The target is a transcriptional regulator of the IclR family, or possibly one domain of it.

Target sequence: MARDPLAEGDEPDPQRVLDALCDDDCRAIVRTLDGAMTASDISEACEIPLSTTYRKLDTMTEATLLEELTEIRADGRHTARYRLDFDSVTVSITEDRRLDLTISRPTRTADERLAALWSDVRREV

Starting minibinder: DDDDDDDSLRILIVHFSGSSRRLAELLAELAKLASPPVQFTIEPKGGHFRVTIRIGDRELEIIIP

A model of the two together, with the target as the first chain:
């Protein structure tokens, strides 16, 4: 809990969202994602080094543009998968010149909504 | 007669090839120059992104990779 105090509601800082969407690697990842993919799959498909891929995935997950899902494999290993968590991002400039950001999100099942709630709880004040 | 030719919403399509930081600066400057309300909508579209900027009855479209 270092940077963002509790925001009004659950929306992330507009600057973080816009910085991510203006990043070439982040956009390449968004263009490439098809369902839930591992960092290794994304790294290969985008031809981005794996270490860079993890940093970009973290950035986008922190900006709430991606959802991180933990998968337990048949051999008991845990694998993180990432998928898009937005359909569009709309930024409005209000009359008091504040940036207001709204993320249009895909429809989720009840199980997926619980995962989003857990992520929301992790976001400290 | 005054419908689609000149008085309708005009859409300008701009392909941006600068750095991502310059793009963010451009969008911020456009937002500062416009009178509220101003909206930016960013949509992934296959192999590119569409940024739609709405200012009053005008619409600017920027295509970025």
């Amino acid at each position: 809990m270092a940077r963002d105090p509790l925001a009004e509601g659950d929306e992330p800082d507009p600057q973080r969202v816009l910085d991510a969407l203006c990043d070439d690697d982040c956009r390449a990842i968004v263009r490439t994602l098809d369902g839930a993919m591992t960092a290794s799959d994304i790294s290969e498909a985008c031809e981005i080094p794996l270490s860079t891929t993890y940093r970009k995935l973290d950035t986008m997950t922190e900006a709430t543009l991606l959802e991180e899902l933990t998968e337990i494999r048949a051999d008991g290993r845990h694998t993180a998968r990432y998928r898009l968590d937005f359909d569009s991002v709309t930024v409005s400039i209000t009359e008091d010149r504040r940036l207001d950001l709204t993320i249009s999100r895909p429809t989720r099942t009840a199980d997926e909504r619980l995962a989003a709630l857990w992520s929301d709880v992790r976001r400290e004040v | 007669d005054d419908d689609d030719d000149d008085d309708s919403l005009r859409i300008l399509i701009v392909h941006f090839s600068g750095s991502s930081r310059r793009l963010a600066e451009l969008l911020a400057e456009l937002a500062k120059l416009a009178s509220p309300p101003v909206q930016f909508t960013i949509e992934p579209k296959g192999g590119h992104f569409r940024v739609t900027i709405r200012i009053g009855d005008r619409e600017l479209e920027i295509i970025i990779p």

The site combines a helical surface, including target L18, L21, C22, R27, V30 and R31, with an exposed strand edge. The binder's first strand pairs with target V89, V91 and I93 along that edge, and its second helix lies alongside. All structures and binding outcomes here are computed predictions, with no measurements behind them.

The first mutant is I42T. Binder I42, in the first strand, packs against target L21 and shares a backbone hydrogen bond with V89. With this substitution, the binder is predicted to bind far less strongly. No reliable pose emerges, probably because a smaller, polar threonine covers L21 poorly.

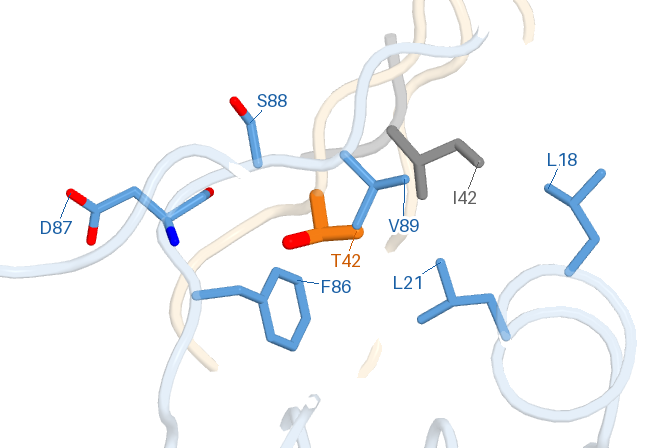
I42T near target L21 and V89, with the old side chain gray, the new one orange and target residues blue. Throughout, dashed lines are the polar contacts of just the one model drawn; the description keeps to bonds found in a majority of the models.

T41Y changes the neighboring threonine, which hydrogen-bonds to target T90. This mutant should bind much less tightly than the current lead, still the starting design. Its placement is uncertain. Tyrosine keeps a hydroxyl, but likely holds it too far out to replace the threonine's.

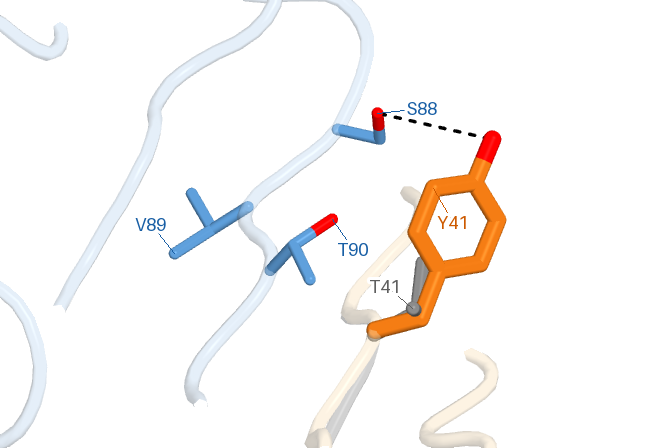
T41Y beside target S88, V89 and T90.

A31V/F40H alters a helix alanine resting on target I93 and a strand phenylalanine that packs and pairs with target V91. The modelled grip is far looser, with no dependable pose. Histidine may be too polar here, or valine may crowd the helix; the pair cannot separate these explanations.

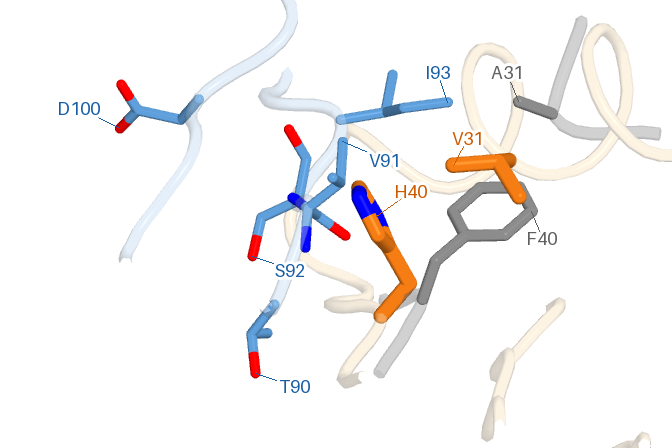
A31V/F40H near target V91 and I93.

L23M/Q39N/F49H changes three contacts: L23 touches target C22, Q39 meets target T90 and S92, and F49 lies against target R27, V30 and R31. These substitutions are predicted to weaken binding greatly. The binder has no clear placement. Losing phenylalanine's broad nonpolar face is a plausible cause, though any of the three could contribute.

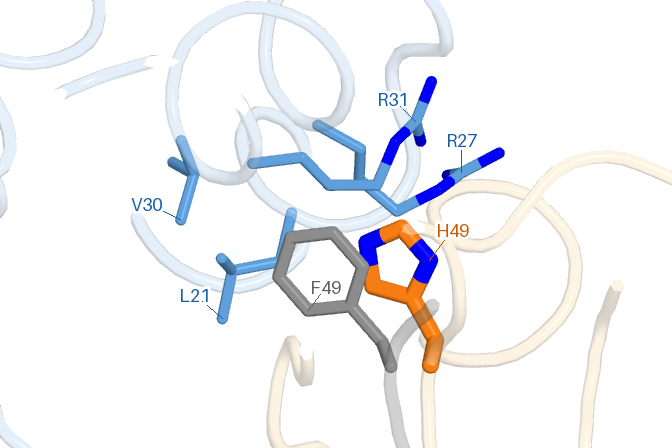
F49H among target L21, R27, V30 and R31.

P65D replaces the terminal proline, whose backbone hydrogen-bonds to target R27 and R31. The mutant should bind about as well as the current lead, which stays. D65 keeps only the backbone bond to R27 and forms no salt bridge, so the added charge seems to offer little.

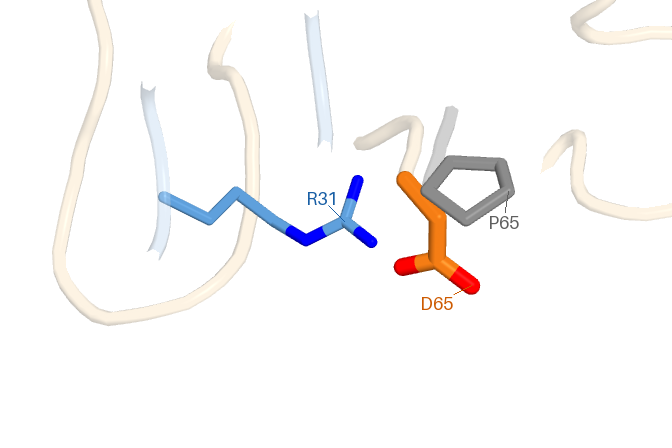
P65D near target R31.

F40L changes the strand residue that packs against target V91 and pairs with its backbone. The predicted grip is tighter, and this becomes the current lead. L40 keeps the backbone bond, while binder L27 takes over the packing on V91. A smaller hydrophobic side chain may let the helix settle closer.

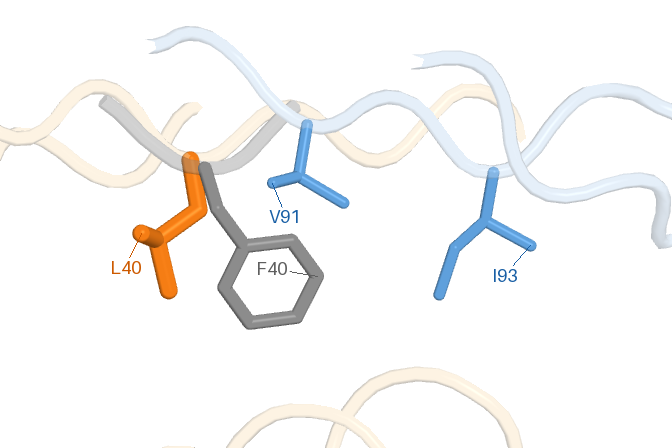
F40L beside target V91 and I93.

S19A/G46P alters two loop residues: S19 has no lasting target contact, and G46 only grazes target R31. So edited, the binder is expected to bind about as strongly, and the lead is unchanged. Neither replacement adds a contact, consistent with their peripheral positions.

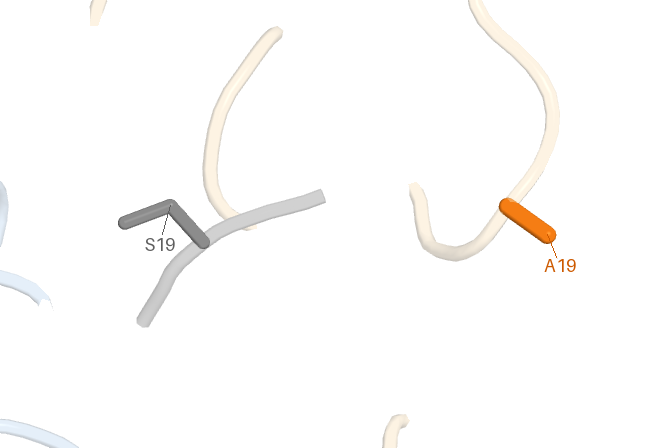
S19A, with no target residue close enough to show.

V38T changes a strand valine whose backbone pairs with target I93. This mutant should bind less tightly than the current lead. T38 keeps the pairing and packs on I93, but binder L27 loses its contact with target V91. A hydroxyl in place of a methyl may unsettle the hydrophobic packing between helix and strand.

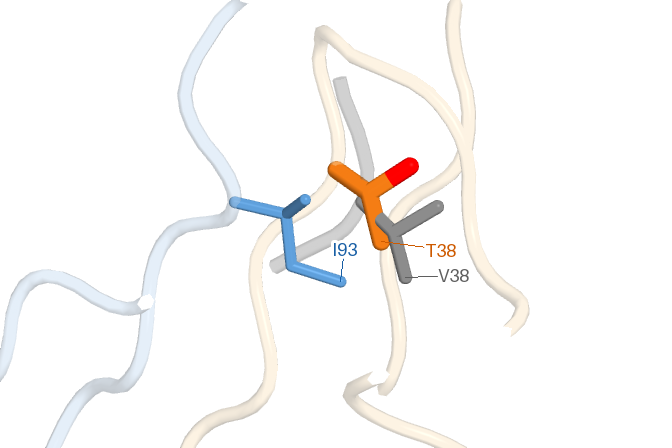
V38T beside target I93.

F16E/H48Y replaces F16, in the first helix and without steady target contact, and H48, in the second strand and just brushing target R31. The computed grip is much looser, and no convincing pose is found. The sparse original contacts do not explain this.

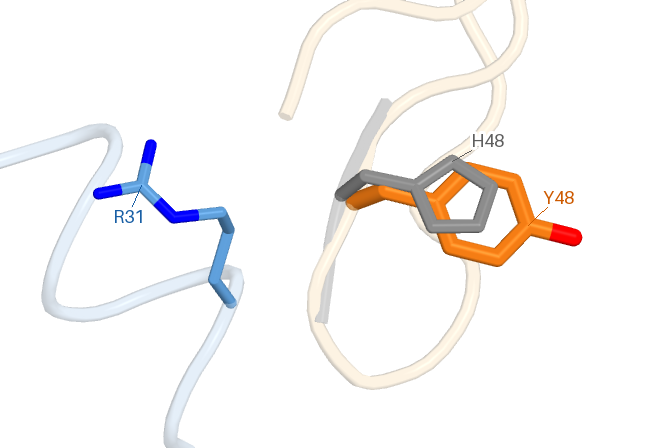
H48Y near target R31.

Q39M/L40F/P44D changes Q39, resting on target T90, L40, paired with target V91, and P44, packed against target V30 and F86. Binding is predicted to be far weaker, with no trustworthy pose. Phenylalanine at 40 was compatible with a pose in the starting design, so placing aspartate against a hydrophobic patch is a likelier cause, though it is not isolated.

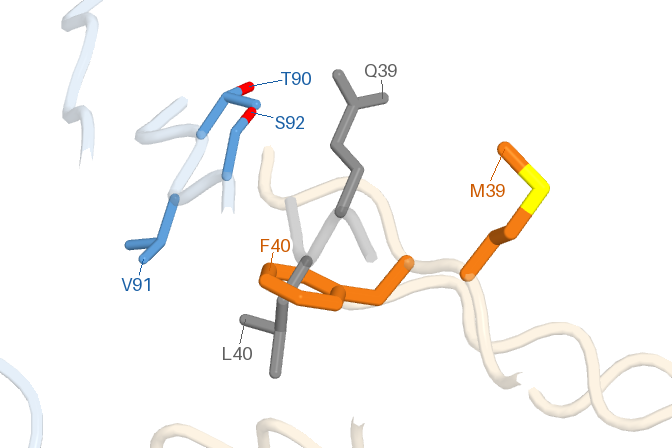
Q39M and L40F along target T90, V91 and S92.

F16E/S35P combines the helix substitution with one in a loop; neither original residue steadily touches the target. The mutant should bind about as well as the current lead and is not kept. P35 makes no lasting contact, and E16 approaches the like-charged target D24 at no evident net cost. That shifts suspicion for the F16E/H48Y result toward H48Y.

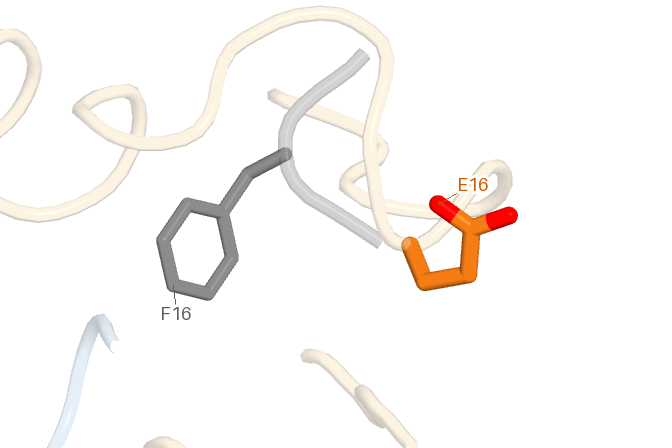
F16E, with no target residue within drawing range.

L40Q/P65D changes the leucine paired with target V91 and the proline whose backbone bonds to target R27. The predicted grip is far looser, and the pose is unresolved. Since P65D alone made little difference in the starting design, glutamine is the likely cause. Like the histidine tried earlier, it brings polar atoms into a hydrophobic spot.

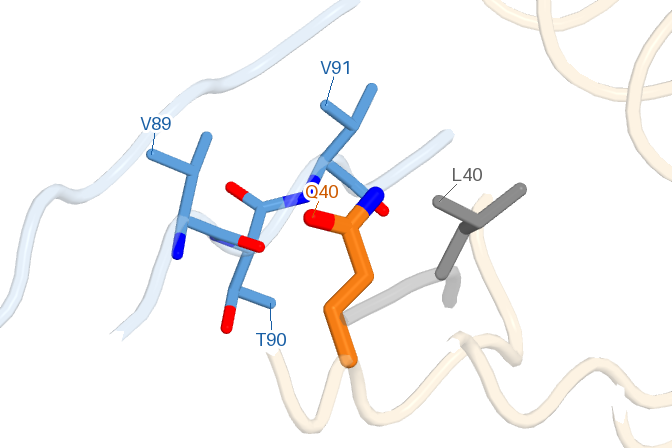
L40Q beside target V89, T90 and V91.

F16E/S35P/P36G takes the two residues without steady contacts and adds loop residue P36, which packs on target T94 and E95. With these substitutions, the binder is predicted to bind more strongly, and all three enter the current lead. None of the new residues holds a steady contact, but binder S20 gains hydrogen bonds to target Q15 and D19 and packs on L18. Because F16E/S35P was neutral, P36G makes the difference in this background, perhaps by letting the loop relax and the helix reseat.

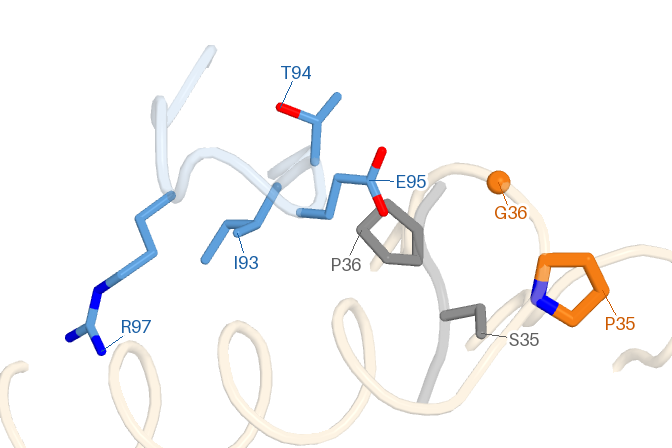
S35P and P36G near target I93, T94, E95 and R97.

A24R/L27I/A31M alters the second helix, where A24 skims target I93 and both L27 and A31 pack on it. This mutant should bind about as well as the current lead, which is retained. The pose shifts: R24 forms a salt bridge with target D19 and touches C22, while M31 packs on target I93, R97 and L99. However, I27 makes only glancing contact and binder S20 loses its new interactions, so gains and losses appear to cancel.

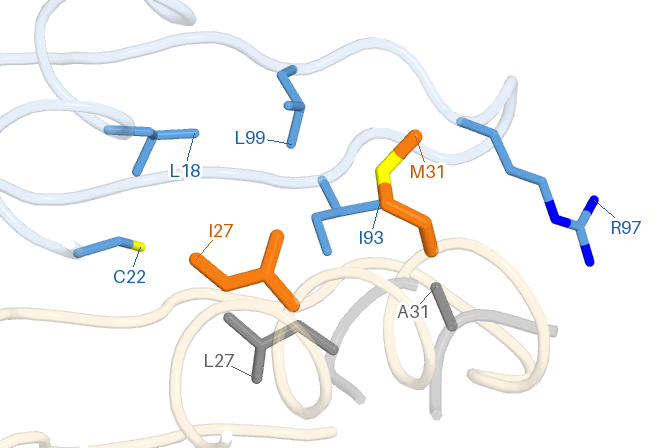
L27I and A31M among target L18, C22, I93, R97 and L99.

A24R/Q39V changes the same alanine near target I93, along with the glutamine lying on target T90 and S92. The modelled grip is tighter, and both substitutions join the current lead. R24 now hydrogen-bonds to target Q15 and the backbone of R97, and packs on L18 and L99. V39 only brushes the target strand. Arginine's long stem and polar tip seem to suit this mixed surface, while valine may stabilize the binder's strand; their shares are unknown.

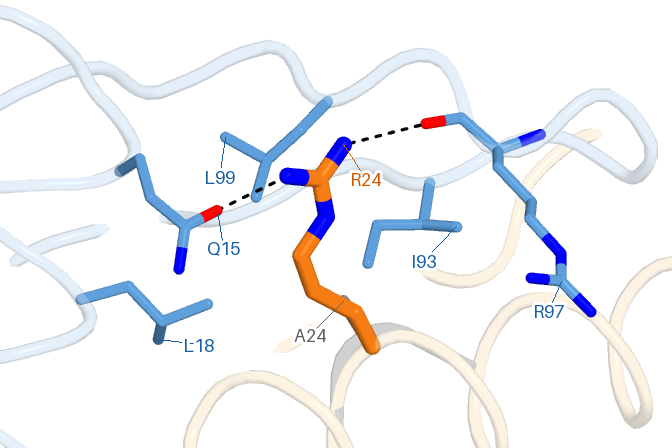
A24R among target Q15, L18, I93, R97 and L99.

K32R/H48Y replaces a helix lysine packed on target E95 and the histidine at the fringe of target R31. Binding is predicted to be much weaker. R32 only grazes target R97, Y48 still scarcely reaches R31, and the pose moves. Binder S17 loses its bond to target R27, and S20 leaves Q15 and L18, despite new contacts at C22 and R27. Both mutants containing H48Y fare badly, which suggests an indirect effect, but it is never tested alone.

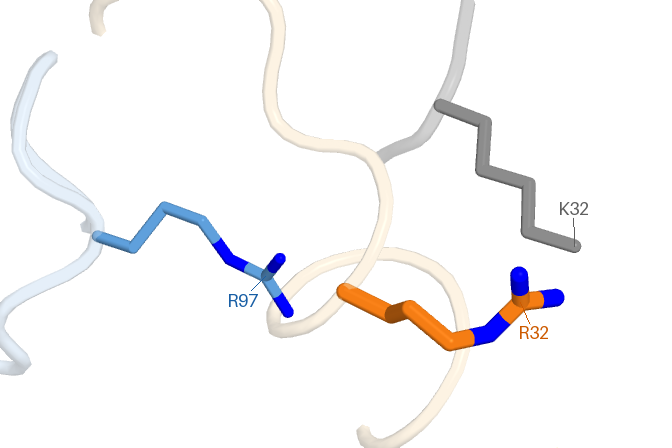
K32R near target R97.

The best design overall carries F16E/A24R/S35P/P36G/Q39V/F40L. It is predicted to bind far more strongly than the starting design, with a confidently modelled interface.

Final sequence: DDDDDDDSLRILIVHESGSSRRLRELLAELAKLAPGPVVLTIEPKGGHFRVTIRIGDRELEIIIP

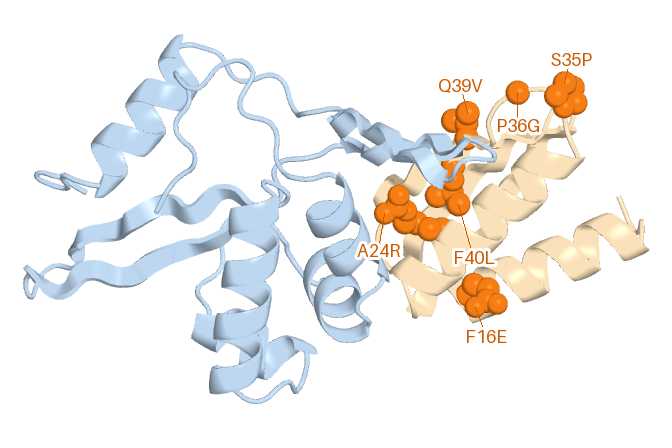
The final complex, with the target pale blue, the binder pale orange and substituted side chains as orange spheres.

The predictions favor a binder strand that pairs through positions 38, 40 and 42 with target I93, V91 and V89. These positions suit hydrophobic side chains: valine at 38, leucine over phenylalanine at 40, and isoleucine at 42 against target L21. A short hydrogen-bonding threonine at 41 suits target T90. Binder P44 and F49 provide nonpolar cover around target V30, though neither is varied alone.

On the helical side, the favored arrangement has S20 bonding to target Q15 and D19, L27 against target I93, and R24 reaching target Q15, L18, R97 and L99, with glycine in the loop at 36. Binder positions 19, 46 and 65 appear tolerant. The models argue against polar residues at 38, 40 and 42 and a bulky ring at 41, and less directly against charge at 44 or tyrosine at 48. Extra contacts seem to help little when they displace S20.